Designing a nanobody against a DUF6894 protein

How can a nanobody cover an oily patch while satisfying the polar groups around it? The DUF6894 domain-containing protein of Methylobacterium soli poses that problem where a helix meets strand and loop residues, placing leucines, valines and phenylalanines beside acids and arginines. Every structure and outcome here is computed, and none has been confirmed by experiment.

Target sequence: MPRYTFTVVFGTEAVEQPFVRSLGDADAAWQAARVMIRELMTATADARLISAAMIVTDAAGEIVFELPFAEVMT

Starting nanobody: QVQLVESGGGLVQAGGSLRLSCAASRSDSFIIKMGWYRQAPGKQRELVADINFLGSTKYADSVKGRFTIARDNAKNTAYLQMNSLKPEDTAVYYCNASILGDGPSDLWGQGTQVTVSS

Here is the predicted structure of the unmutated complex.
């Protein structure tokens, strides 16, 4: 299964804690990112999350998508 | 699989300082929050301090102003600086981490004894 790297960007800085999941395709990665964002927001009651985004890259390091936390919150 | 590796601790005289470290092994999981709980004999385990991935901290009232928690996200490591130690701080200190997808407080370290003598 393809590997995807999920990186949280906060403000102008990446949170230096990328993590990896093996998922079927980019649609699966997109659905996983949405779930991850909701879990992070539930576990972290911090208003600064509105400016965060999740950047997902493939095994070659190419950006597959960027998903702002604010878009999942609404 | 994520495992927590604790270090630091030991015996110190009242008024002294110790620094605890807790490192998470490499993982494909996101660590939301790291912190320490402590348990003295005959007492319930209590939160000492924690820090989330955004840097927000929480401290027990009994340690505010004396203990400082910090986190190095690049190393998946948290540090607890314990200053002005009192005999009442004597306990086993357990590192705890909450990780994405496994529910809160899912990982615990083996525990580190801290003993503060008069």
């Amino acid at each position: 299964m393809p590997r995807y790297t999920f990186t949280v960007v906060f403000g102008t800085e990446a949170v230096e804690q990328p993590f990896v999941r093996s998922l079927g395709d980019a649609d699966a990665a997109w659905q996983a990112a949405r779930v991850m964002i909701r879990e992070l927001m539930t576990a972290t009651a911090d208003a600064r999350l509105i400016s965060a985004a999740m950047i997902v890259t493939d095994a070659a390091g190419e950006i597959v998508f960027e998903l702002p936390f604010a878009e999942v919150m609404t | 699989q994520v495992q927590l590796v604790e270090s630091g601790g030991g015996l110190v005289q009242a008024g002294g300082s110790l620094r605890l470290s807790c490192a998470a092994s490499r993982s494909d999981s996101f660590i939301i929050k790291m912190g320490w709980y402590r348990q003295a004999p005959g007492k319930q385990r209590e939160l000492v301090a924690d820090i989330n991935f955004l840097g927000s901290t929480k401290y027990a009232d009994s340690v505010k102003g004396r203990f400082t928690i910090a986190r190095d996200n690049a190393k998946n490591t948290a540090y607890l600086q314990m200053n002005s130690l009192k005999p009442e701080d004597t306990a086993v200190y357990y590192c705890n981490a909450s990780i994405l997808g496994d529910g809160p407080s899912d990982l615990w370290g083996q525990g580190t004894q801290v003993t503060v003598s008069s």

Numbering is sequential along each chain, with no antibody scheme applied. Mutations are always in the binder, and each variant is compared with the template, the best design so far.

1. Is N52M/S56N likely to harm binding? Yes, it is predicted to be harmful. In the template's CDR2, N52 grazes target T44 and D46, while S56 hydrogen-bonds to target D46 and R48. The variant has no reliable pose. Methionine may crowd this spot, or asparagine may fail to reproduce serine's bonds.

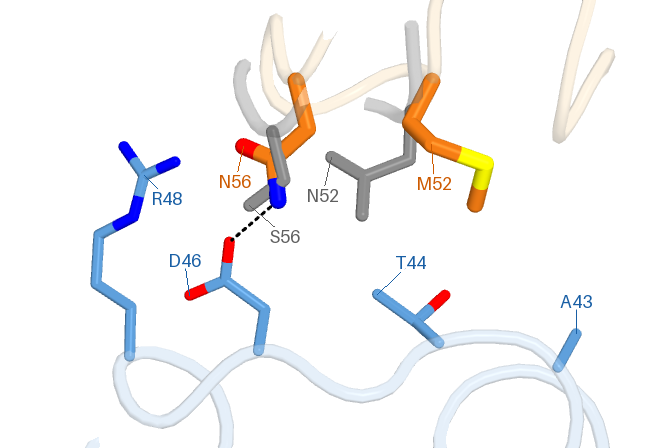
N52M/S56N near target T44, D46 and R48, with old side chains gray, new ones orange and target residues blue. In every panel, a dashed line is a polar contact in that particular model; some don't hold up in repeat predictions, and the text doesn't count them.

2. Could L100F/G101N cost the binder some of its grip? No, the predicted grip tightens. In CDR3, F100 keeps leucine's contacts with target F19, M36 and E39, trading L40 for V35. N101 gives up glycine's backbone hydrogen bond to target E39 and brushes F19 and R21. Binder F30 also gains target M36. An aromatic ring may fill this largely nonpolar area better, though the mutations share the credit. This variant becomes the template.

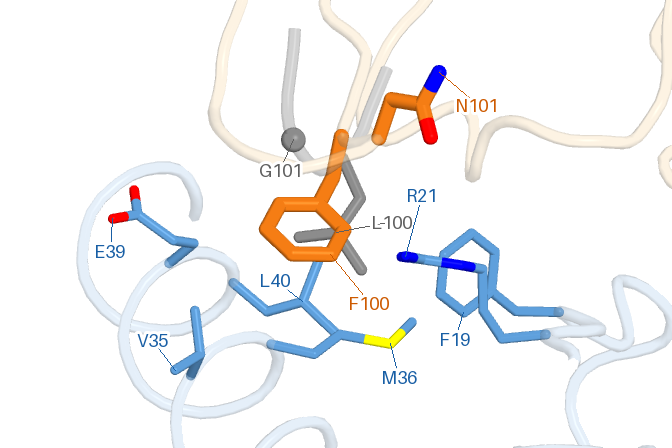
L100F/G101N beside target F19, R21, V35, M36 and E39.

3. Up, down or flat: predicted binding after N52R/L54I? Sharply down. The template's N52 hydrogen-bonds to target D46, and L54 rests against target F10, D46, R48 and L49, bonding to R48 through its backbone. No dependable complex emerges. Arginine might seem a natural partner for an aspartate, but its length may not fit here.

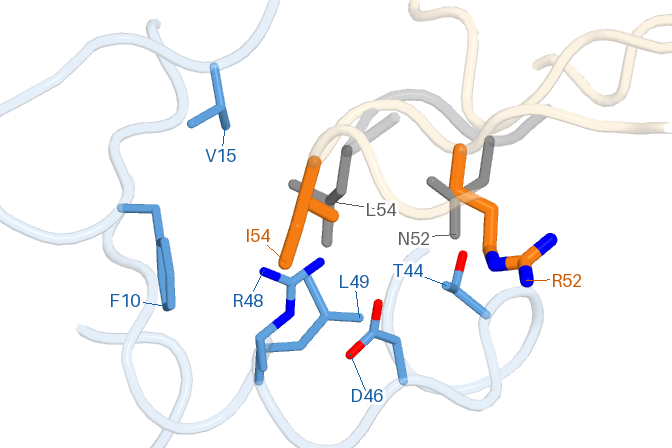
N52R/L54I among target F10, D46, R48 and L49.

4. Would F100L/N101G/P104I be expected to hurt binding? Yes, it likely hurts. L100 loses target F19 and V35 while picking up L40, and G101 makes a backbone hydrogen bond to target R21. I104 adds target A43 to proline's contact with E39. These additions apparently cannot repay undoing the earlier CDR3 pair.

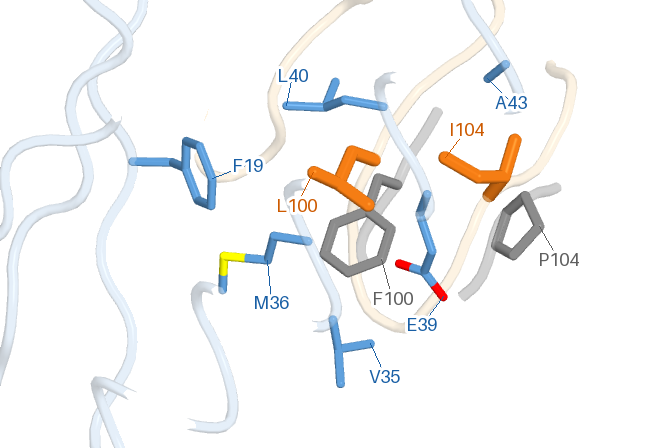
F100L and P104I with target F19, V35, E39, L40 and A43.

5. Might D28V/F53W/F100R loosen the binder's hold? Yes, the modelled hold loosens. V28 drops a faint CDR1 contact with target F19. W53 keeps phenylalanine's partners and adds target V8 and a hydrogen bond to T44, but neighboring binder L54 loses target R48 and L49. R100 retains only target E39, suggesting that a charged chain is a poor substitute for the ring.

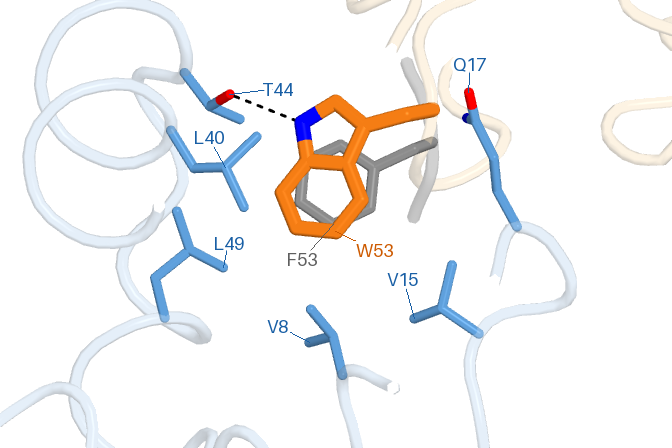
F53W amid target V8, V15, L40, T44 and L49.

6. Does computed binding rise, fall or stay level with D28S/N52Y/D106Q? It falls steeply, leaving no trustworthy pose. In the template, D28 only skims target F19 and D106 has no lasting contact. Suspicion therefore falls on position 52, where a bulky tyrosine replaces the asparagine bonded to target D46.

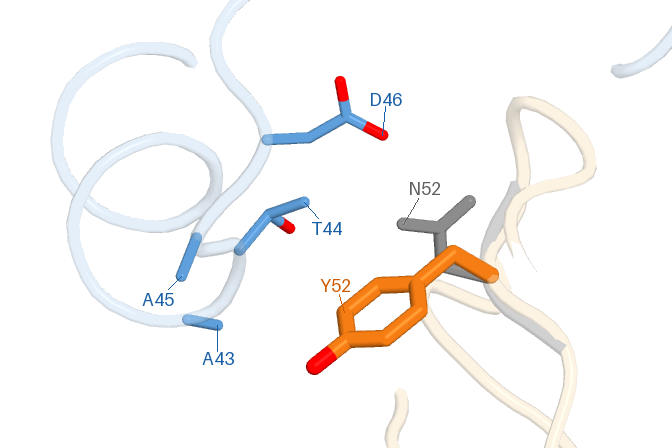
N52Y, laid onto the template's pose, near target T44, A45 and D46.

7. Is N52Y/F53K/S56D likely to damage binding? Yes, the predicted damage is severe, and the binder cannot be placed reliably. Besides repeating the tyrosine, this variant puts a charge where F53 meets target V15, L40, T44 and L49, and an acid where S56 bonds to target D46. Any of the three could be responsible.

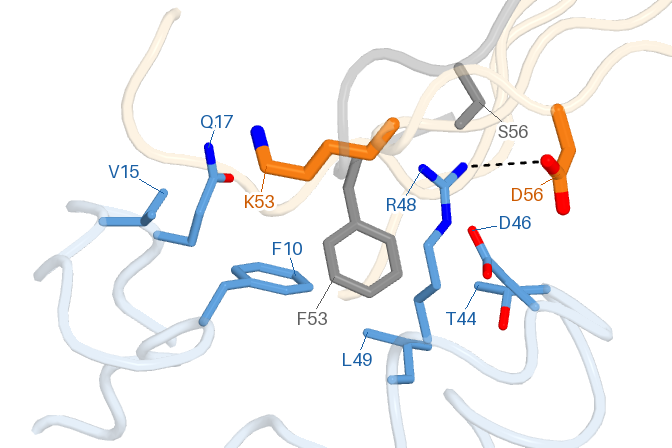
F53K/S56D near target V15, T44, D46, R48 and L49.

8. Could N52T/L54T/S56R weaken the grip? No, the computed grip strengthens. T52 leaves target D46 to lean on T44. T54 takes up hydrogen bonding to target D46, while keeping F10, L49 and the backbone bond to R48. R56 trades serine's bonds for one to the backbone of target A45, and lies against D46. Threonine, with both a methyl and a hydroxyl, plausibly suits this half-oily, half-polar edge. All three mutations enter the template together.

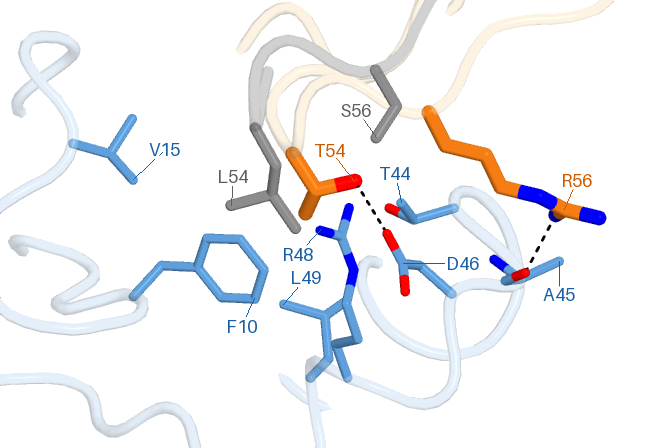
L54T/S56R beside target F10, T44, A45, D46 and R48.

9. Up, down or flat: modelled binding after I31F/S98E? Far down, with no credible pose. In the template, I31 of CDR1 touches target Q17 and hydrogen-bonds to it through the backbone, while S98 of CDR3 has no stable partner. Phenylalanine could in principle keep that bond, so the contacts do not explain the loss.

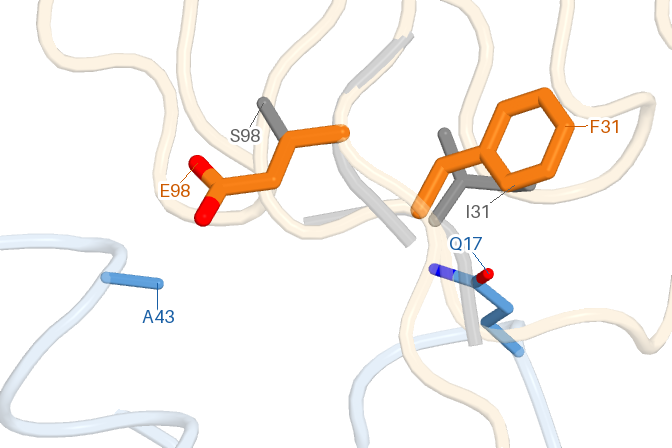
I31F/S98E, laid onto the template's pose, with target Q17 and A43.

10. Is D28E/F53V/D102E likely to impair binding? Yes, the predicted loss is large. V53 only brushes the hydrophobic patch that phenylalanine covers, and misses target L49 altogether. The template's D28 backbone bond and D102 salt bridge, both to target R21, fade to glancing contacts. Valine seems too small, and keeping a charge does not guarantee keeping a salt bridge.

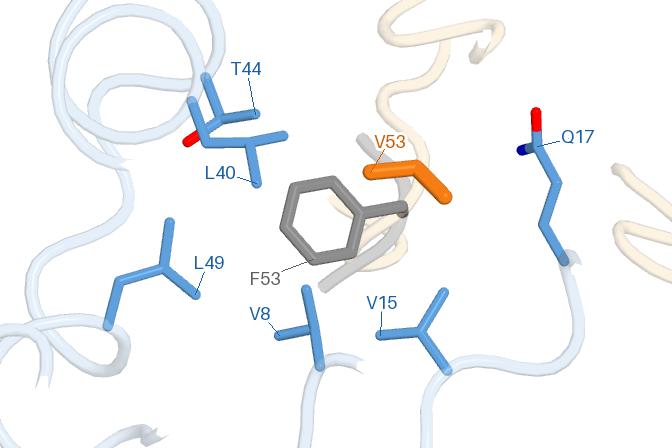
F53V facing target V15, L40, T44 and L49.

11. Could R56D/F100L/N101G cost the binder some grip? Yes, the predicted grip slackens greatly. D56 loses the bond to target A45 and sits near the like charge of target D46. L100 trades target V35 for L40, and G101 swaps asparagine's hydrogen bond to target R21 for a backbone bond to E39. Repulsion probably compounds the cost of reverting CDR3.

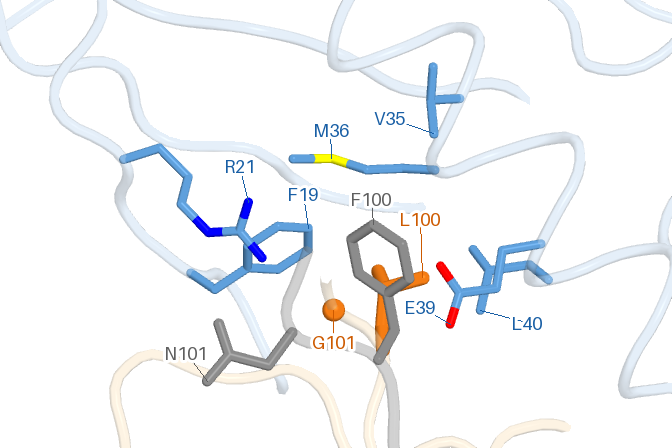
F100L/N101G with target R21, V35, E39 and L40.

12. Which way does predicted binding move after I32Q/F100Y, if at all? Steeply down, without a convincing complex. The template's I32 lies against L40, A43 and T44 on the target helix, and F100 against target F19, V35, M36 and E39. Both mutations add polar groups to largely nonpolar contacts, where burying them may be costly.

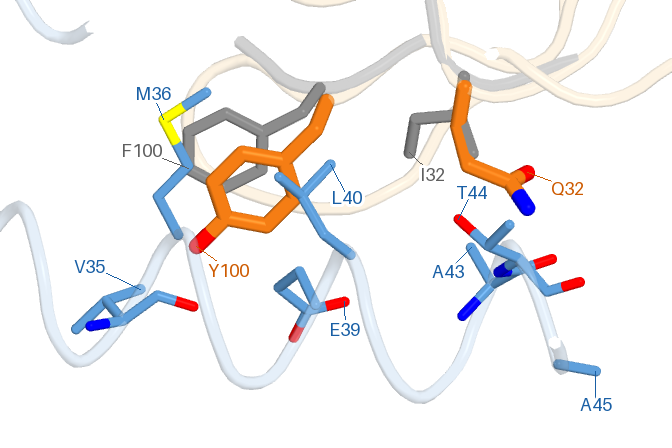
I32Q/F100Y, laid onto the template's pose, along target V35, M36, L40, A43 and T44.

13. Is I31F/S98E/D106K likely to be harmful? No, it is predicted to be about neutral, and the template stays. F31 keeps the backbone bond to target Q17, E98 just reaches target A43, and position 106 remains without steady contact. Yet D106K alone separates this from variant 9. Lysine may offset the added negative charge, but the contacts offer no explanation.

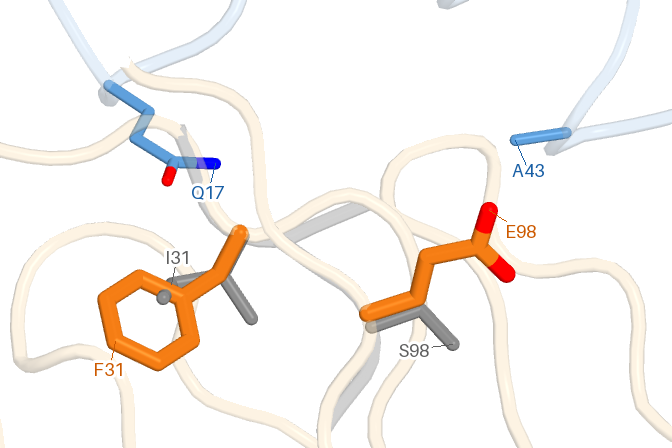
I31F/S98E near target Q17 and A43.

14. Might I31N/F53Y/N101Y loosen the hold? Yes, the expected hold weakens drastically, and no reliable pose remains. The mutations alter the contact of I31 with target Q17, add a hydroxyl where F53 meets target V15, L40 and L49, and replace the amide bonded to target R21. Their separate effects cannot be told apart.

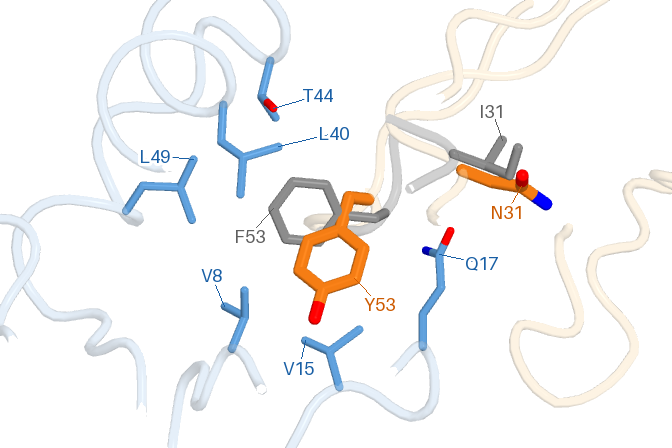
I31N/F53Y, laid onto the template's pose, with target V15, Q17, L40 and L49.

15. Up, down or flat: computed binding after S98E/P104Y? Well down. E98 grazes target A43, and Y104 extends proline's contact with target E39 to include A43 and a hydrogen bond to the E39 backbone. Meanwhile, binder F30 loses target M36, F53 loses target L40, and framework A74 loses its backbone bond to target E16. The local gain may come at the expense of the central packing.

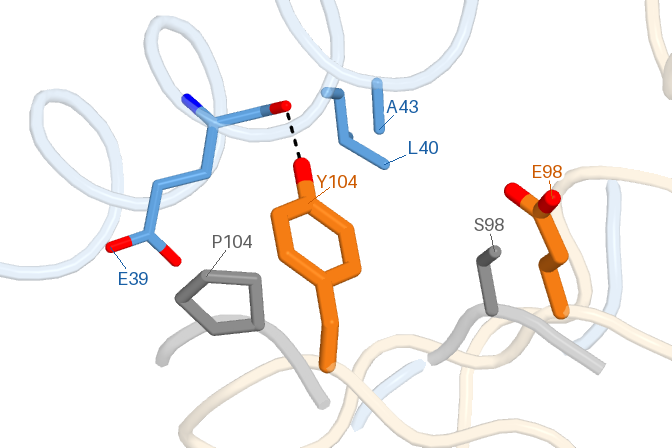
S98E/P104Y beside target E39, L40 and A43.

16. Is F30Q/F53E likely to harm binding? Yes, the predicted harm is severe, with no dependable pose. The template's F30 spans target V8, Q17, F19, M36 and L40, while F53 covers target V15, L40, T44 and L49. An amide and an acid probably cannot replace two rings at the oily center.

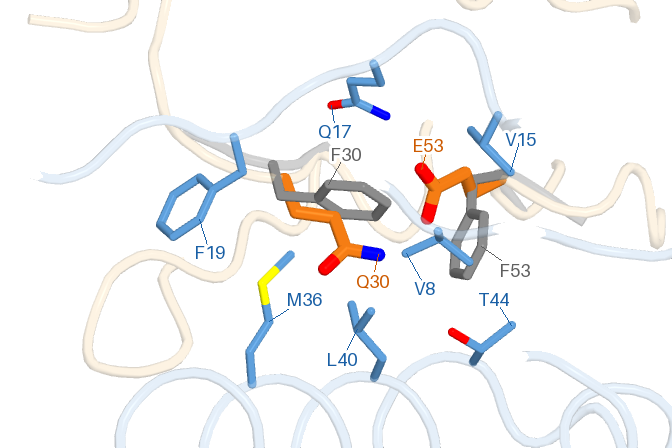
F30Q/F53E, laid onto the template's pose, over target V8, V15, F19, M36 and L40.

The best design is variant 8, carrying N52T/L54T/S56R/L100F/G101N. It is predicted to bind far better than the starting nanobody, with moderate confidence in the modelled interface.

Final nanobody: QVQLVESGGGLVQAGGSLRLSCAASRSDSFIIKMGWYRQAPGKQRELVADITFTGRTKYADSVKGRFTIARDNAKNTAYLQMNSLKPEDTAVYYCNASIFNDGPSDLWGQGTQVTVSS

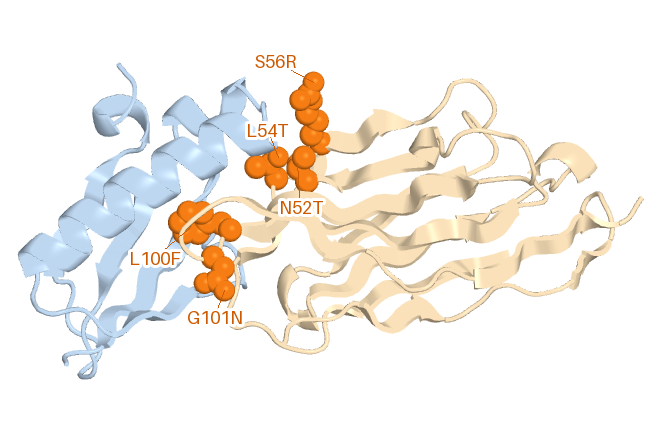
The whole final complex, with the target pale blue, the binder pale orange and side chains that differ from the start as orange spheres.

What does this target want from a binder? The predictions favor a hydrophobic center, with binder F30, I32, F53 and F100 covering the target helix and neighboring V8, V15, F19 and L49. At the rim they favor compact T52 and T54 near target T44 and D46, with R56 reaching the backbone of target A45. Binder N101, D102 and the backbone of D28 engage target R21, while backbone bonds from binder I31 and A74 hold target Q17 and E16.

Because the mutations come in groups, preferences at single positions remain inferences. The predictions argue against long or bulky side chains at binder position 52, an acid at 56, a small residue at 53, and polar or charged replacements in the hydrophobic center. They also discourage adding contacts at the edge when central ones are lost in return.